Q: The target is a DUF2922 domain-containing protein from Dialister, possibly just one domain of it: MKNLALVFKTNSKSTMTITLANPRDNVTLDEVKAAAAKMIPVLVTSAGADVTGLEKATVITTSEEELA

The starting binder is a 125-residue nanobody: QLQLQESGPGLVKPSETLSLTCTVSGGSISSSGHYWGWIRQPPGKGLEWIGHIYHSGSTDYNPSLENRVTISVDTSKNQFSLKLSSVTAADTAVYYCARGLEGIKYDDGYAYLYRGQGTLVTVSS

Modelled complex:
Amino acid sequence: MKNLALVFKTNSKSTMTITLANPRDNVTLDEVKAAAAKMIPVLVTSAGADVTGLEKATVITTSEEELA
Amino acid sequence: QLQLQESGPGLVKPSETLSLTCTVSGGSISSSGHYWGWIRQPPGKGLEWIGHIYHSGSTDYNPSLENRVTISVDTSKNQFSLKLSSVTAADTAVYYCARGLEGIKYDDGYAYLYRGQGTLVTVSS
């Protein structure tokens, strides 16, 4: 299972992380940066901080094996 | 075309309950895959999420407000509502109703892609 984690900067000390399931296998950093820029104006934090930019993007692969 | 419209009193006295209704047109509030919520912006500050309700009836509230917040749905009117009890001047803000899409996991906050135009609620004596 693959997830795409986007870590956003705020105008406070904290960050906001969102995780998207099942990203495309060939997704590029430039595509992620463009999508992140569109998301920034619609993101809302619990403390009312402004989301200011994308800090990093990570593809996380998770696997599970049942021992038998 | 999906539209959301806030309605309710623009002035609320301290200690009373702020009550707002969002009327949804161009889409069904009962559709799966969405959450319906409230966000606010105090003067000179950023947007803060208040809470939302899923089509299942489950709710998720901002922990800083959760003891004062109730969000409910009236499917027959295609509306959802906010009640925020025991208000103070700190609750003065522009309030927006909004819709988000399920399938994204958040560690703080949420995305709200569709929003109403907003309504100012002032808490004053």

Where does it sit?

A: On target strands spanning Met16 to Leu20 and Leu43 to Thr45, plus helical Pro41 and Val42 and the loop around Ser46. The nanobody uses both CDR3 and its framework, numbered here sequentially rather than by an antibody scheme. All structures and binding effects are computed predictions, with no experimental measurements behind them.

Q: Binder Gly109, in CDR3, lightly brushes target Met16, Val44, Thr45 and Ser46. What does glycine 109 to phenylalanine do to affinity?

A: It lowers predicted affinity sharply. No reliable bound arrangement emerges, perhaps because the ring needs room that the site lacks.

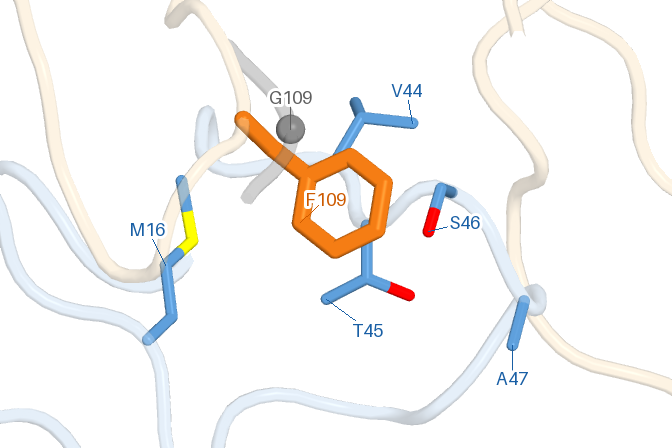
Glycine 109 to phenylalanine, overlaid on the earlier pose, with the old residue gray, the new orange, and target Met16 and Val44 to Ala47 blue. In every panel, a dashed line is a polar contact in that particular model; the description keeps to bonds found in a majority of the models.

Q: At that same spot, does the smaller substitution, glycine 109 to threonine, weaken or strengthen the association?

A: It greatly weakens the predicted association, and the pose is again uncertain. Even a modest branched side chain may crowd the target.

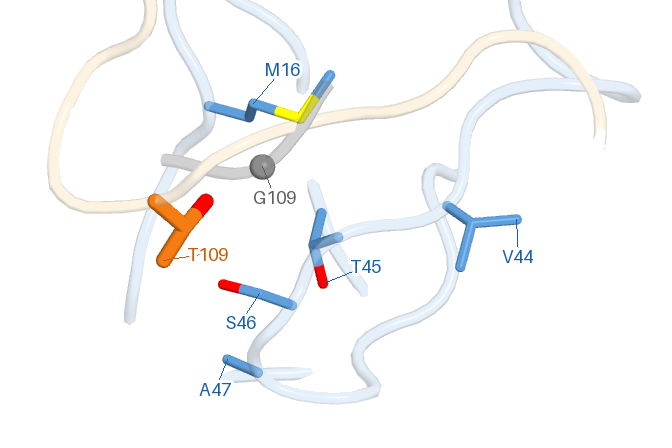
Glycine 109 to threonine beside target Met16 and Val44 to Ala47.

Q: Binder Leu101, in CDR3, has no lasting target contact. Is leucine 101 to proline better, worse or a tie?

A: Better, by prediction, so this mutant becomes the running best. Pro101 makes no steady contact either, but binder Leu113 now rests against target Val42. Proline restricts the backbone and may hold the loop in a helpful shape.

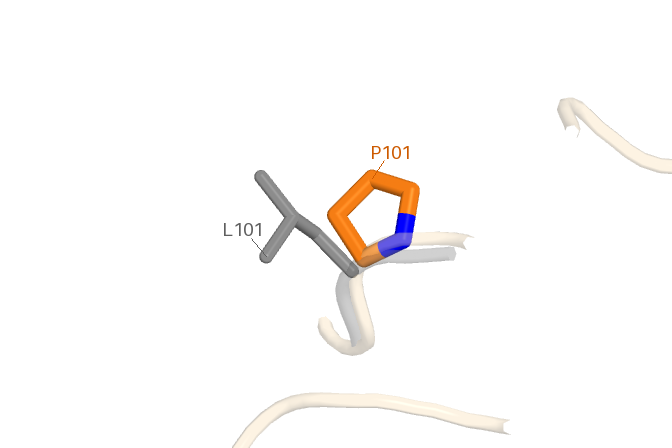
Leucine 101 to proline, with no target residue close enough to draw.

Q: Binder Ile29, in CDR1, also lacks a steady contact. With Pro101 carried forward, should we expect isoleucine 29 to valine to improve the binder?

A: No, expect no meaningful change, and Ile29 stays. Valine is likewise off the interface, where losing a little bulk probably matters little.

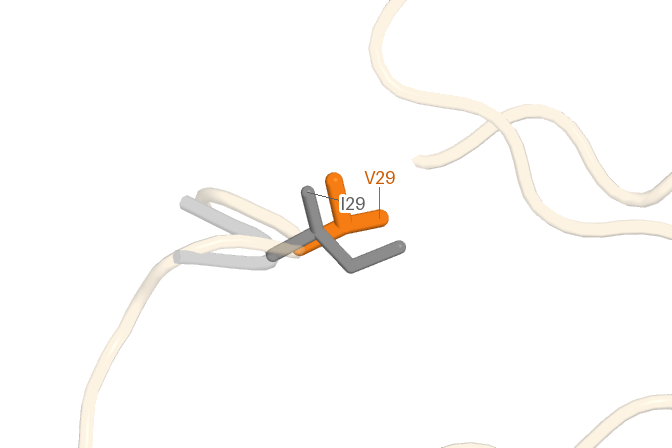
Isoleucine 29 to valine, with no target residue nearby.

Q: Back at binder Gly109, beside target Met16 and Val44 to Ser46, what does glycine 109 to glutamate mean for target engagement?

A: Much weaker engagement is predicted. The mutant cannot be placed with confidence, and a long, charged side chain is plausibly hard to fit so close to the target.

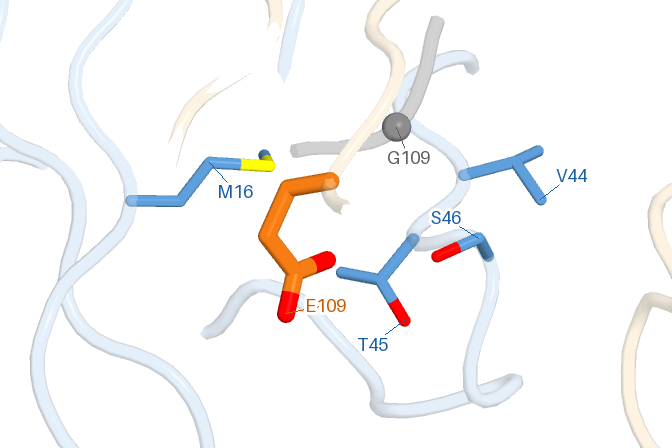
Glycine 109 to glutamate near target Met16, Val44, Thr45 and Ser46.

Q: Binder Ala111, in CDR3, just grazes target Val42 and Leu43. What does alanine 111 to tyrosine do to affinity?

A: Computed affinity falls steeply, with no dependable pose. A light contact need not mean spare room, and alanine may already fill the available space.

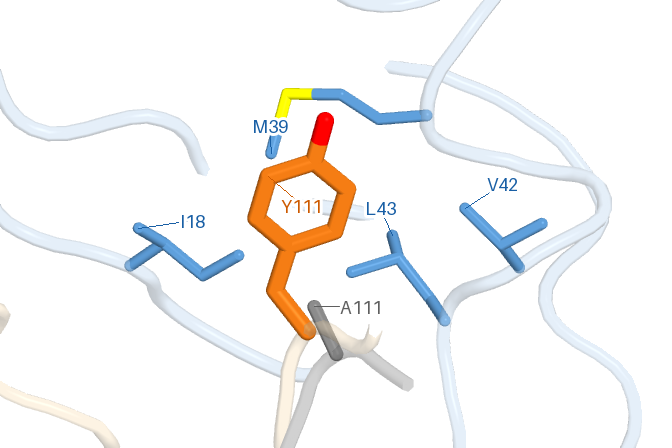
Alanine 111 to tyrosine among target Ile18, Met39, Val42 and Leu43.

Q: Binder Gly103, in CDR3, has no regular partner on the target. Does glycine 103 to glutamine weaken or strengthen the association?

A: It weakens the modelled association. Glutamine has no steady partner either, so contacts don't explain the loss. The loop may need glycine's backbone freedom.

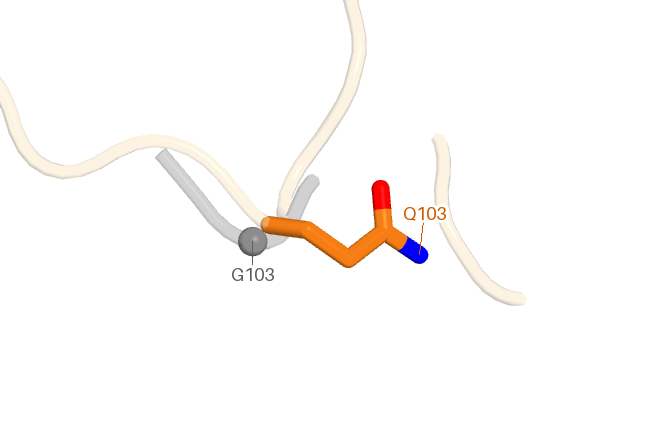
Glycine 103 to glutamine, with no target residue within drawing range.

Q: Binder Tyr110, in CDR3, hydrogen-bonds to target Val44, backbone to backbone. How would you tag tyrosine 110 to methionine: better, worse or tie?

A: Far worse, in the prediction, and its placement is unresolved. Methionine has the same backbone groups, which suggests the tyrosine side chain matters too, perhaps by bracing the loop.

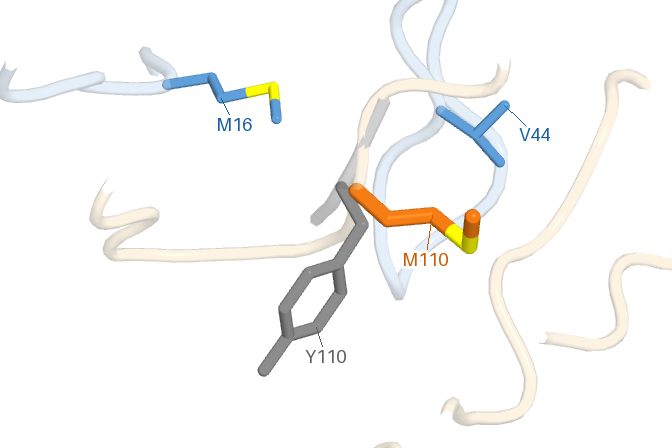
Tyrosine 110 to methionine with target Met16 and Val44.

Q: Binder Lys105, in CDR3, pairs its backbone with that of target Thr19. Should we expect an improvement from lysine 105 to methionine?

A: No, expect about the same binding, so the running best keeps lysine. Methionine preserves the backbone hydrogen bond, and the positive charge appears dispensable.

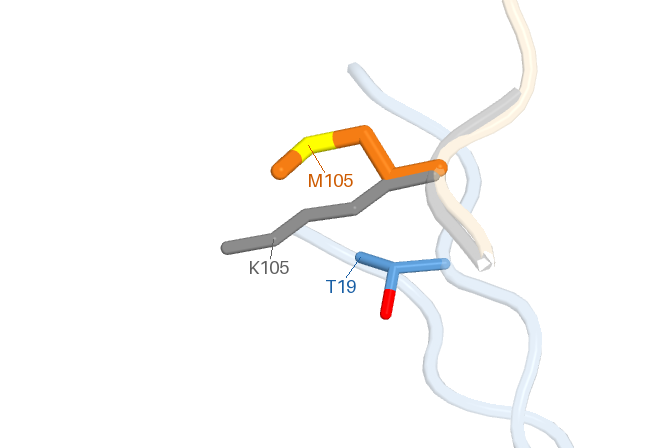
Lysine 105 to methionine next to target Thr19.

Q: Binder Tyr106, in CDR3, lies against target Met16 and Ile18. What is the forecast for engagement with tyrosine 106 to leucine?

A: Much weaker engagement is expected, and no convincing complex emerges. Leucine is hydrophobic, but may not cover those nonpolar side chains as a broad ring does.

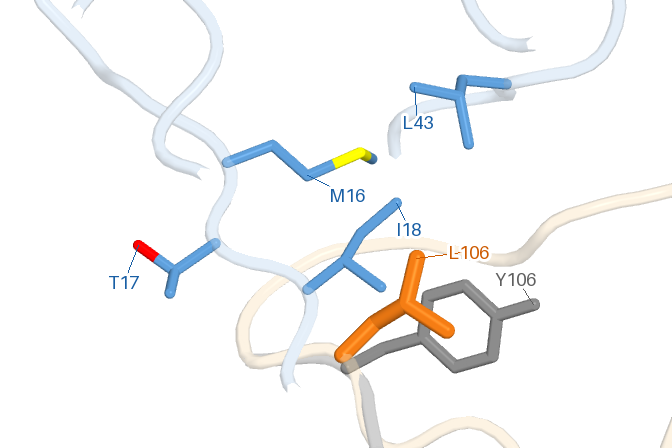
Tyrosine 106 to leucine facing target Met16, Thr17, Ile18 and Leu43.

Q: Returning to binder Tyr110 and its backbone bond with target Val44, what does tyrosine 110 to valine do to affinity?

A: It lowers predicted affinity greatly. The backbone bond survives, but binder Trp49 loses its packing against target Val44 and Thr45, as does binder Tyr112 against Val44. The ring at 110 may therefore help position other binder residues.

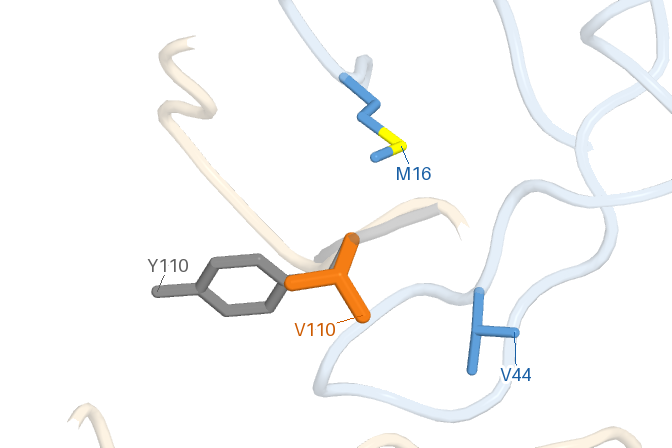
Tyrosine 110 to valine with target Met16 and Val44.

Q: Where binder Gly109 skims target Met16 and Val44 to Ser46, does glycine 109 to tyrosine weaken or strengthen the association?

A: It severely weakens the computed association. There is no trustworthy pose to inspect, but crowding is the likely cause, as with phenylalanine.

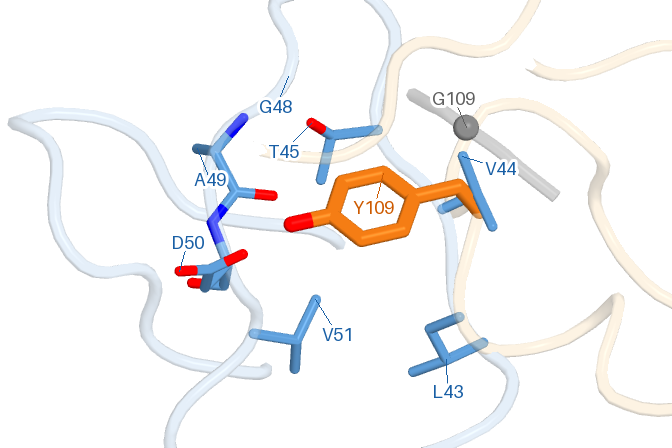
Glycine 109 to tyrosine, overlaid on the earlier pose, with target Leu43 to Thr45 and Gly48 to Val51.

Q: Binder Tyr112, in CDR3, shares a backbone hydrogen bond with target Val42 and leans on Val44. Is tyrosine 112 to leucine better, worse or a tie?

A: It is predicted to be far worse, with an uncertain binding mode. The flat ring may offer target Val44 a surface that leucine cannot reproduce.

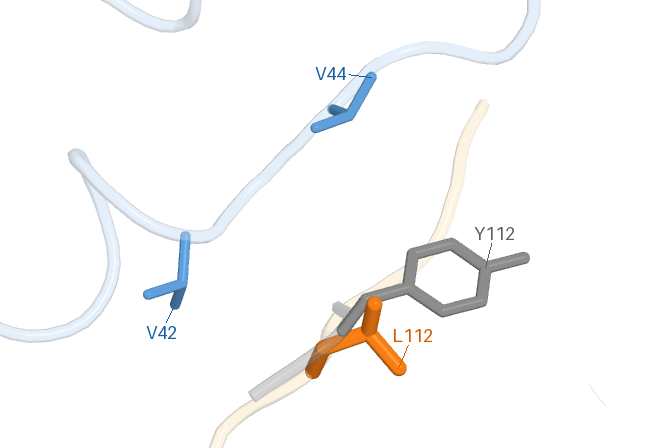
Tyrosine 112 to leucine beside target Val42 and Val44.

Q: Given binder Gly109's light contact with target Met16 and Val44 to Ser46, should we expect glycine 109 to aspartate to help?

A: No, expect a large decline, again without a well-defined pose. Aromatic, polar and acidic replacements all fare badly, which points to tight space or a backbone shape that favors glycine.

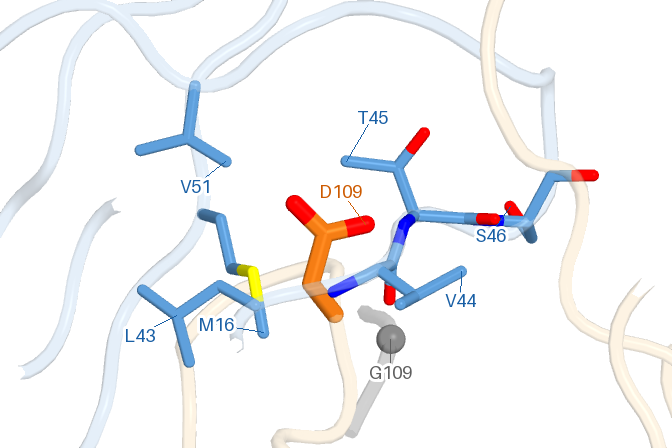
Glycine 109 to aspartate, overlaid on the earlier pose, with target Met16, Leu43 to Ser46 and Val51.

Q: Binder Tyr106 covers target Met16 and Ile18. What consequence for engagement do you predict from tyrosine 106 to isoleucine?

A: Much weaker engagement is the prediction, and the new contacts cannot be read reliably. As with leucine, hydrophobicity alone seems unable to replace tyrosine's shape and reach.

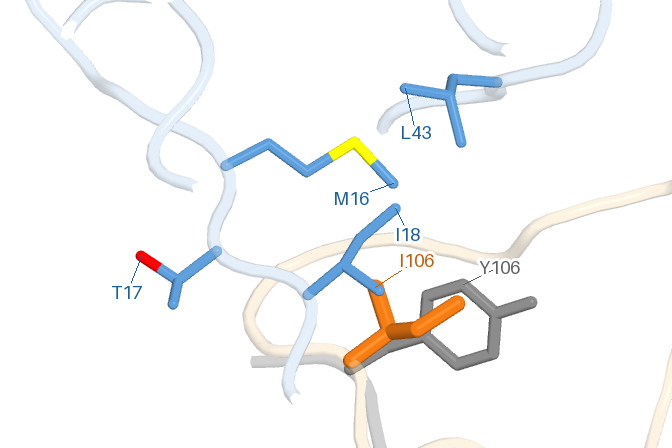
Tyrosine 106 to isoleucine facing target Met16, Thr17, Ile18 and Leu43.

Q: Binder Asp108, in CDR3, hydrogen-bonds to both the backbone and side chain of target Ser46. What does aspartate 108 to glycine do to affinity?

A: It raises predicted affinity greatly, making this mutant the running best. Gly108 bonds to target Ser46 backbone to backbone, and binder Glu48 settles against target Gly48. Some packing is lost, between binder Trp49 and target Val44 and Thr45, and between binder Asn62 and target Ser46. Glycine may let the loop turn more comfortably while avoiding the cost of partly burying a charge.

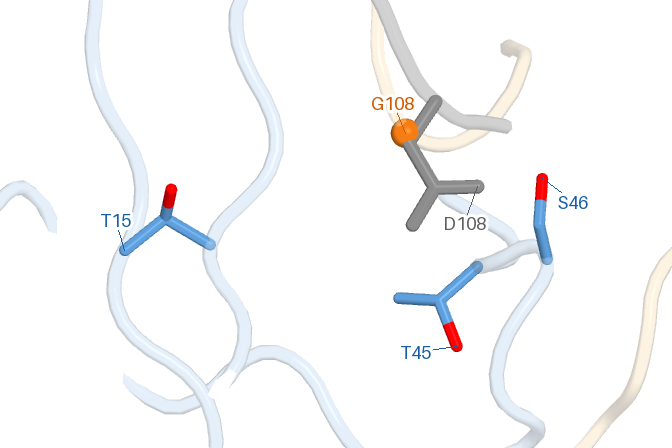
Aspartate 108 to glycine near target Thr15, Thr45 and Ser46.

Q: Which design ranks highest overall?

A: The one carrying leucine 101 to proline and aspartate 108 to glycine. It has a confidently modelled interface and is predicted to bind far better than the start.

Its sequence is: QLQLQESGPGLVKPSETLSLTCTVSGGSISSSGHYWGWIRQPPGKGLEWIGHIYHSGSTDYNPSLENRVTISVDTSKNQFSLKLSSVTAADTAVYYCARGPEGIKYDGGYAYLYRGQGTLVTVSS

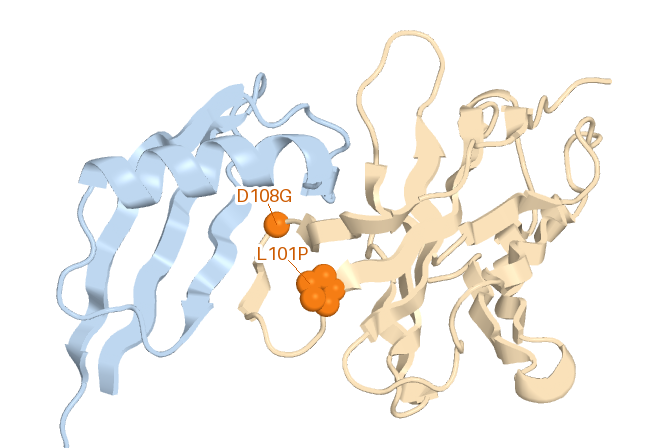
The whole final complex, with the target pale blue, the binder pale orange, and the changed positions 101 and 108 as orange spheres.

Q: What does this target want from a binder?

A: The predictions favor a CDR3 that pairs its backbone with both stretches of the site. Binder Lys105 and Asp107 bond to target Thr19 and Thr17, while binder Gly108, Tyr110 and Tyr112 bond to target Ser46, Val44 and Val42, respectively. The framework extends this pairing, joining binder Trp49 to target Thr45 and binder Gly46 to target Gly48.

Nonpolar packing surrounds those bonds. Binder Ile39, Leu47 and Tyr112 gather around target Val44, and binder Ile104, Tyr106 and Leu113 meet target Leu20, Ile18 and Val42.

On the binder, the predictions favor tyrosine at 106, 110 and 112, glycine at 103, 108 and 109, a small alanine at 111 and proline at 101. They tolerate valine at 29 and methionine at 105. They argue against trading those tyrosines for smaller aliphatic residues, adding a side chain at 109 or bulk at 103 or 111, and keeping aspartate at 108 merely because it makes hydrogen bonds.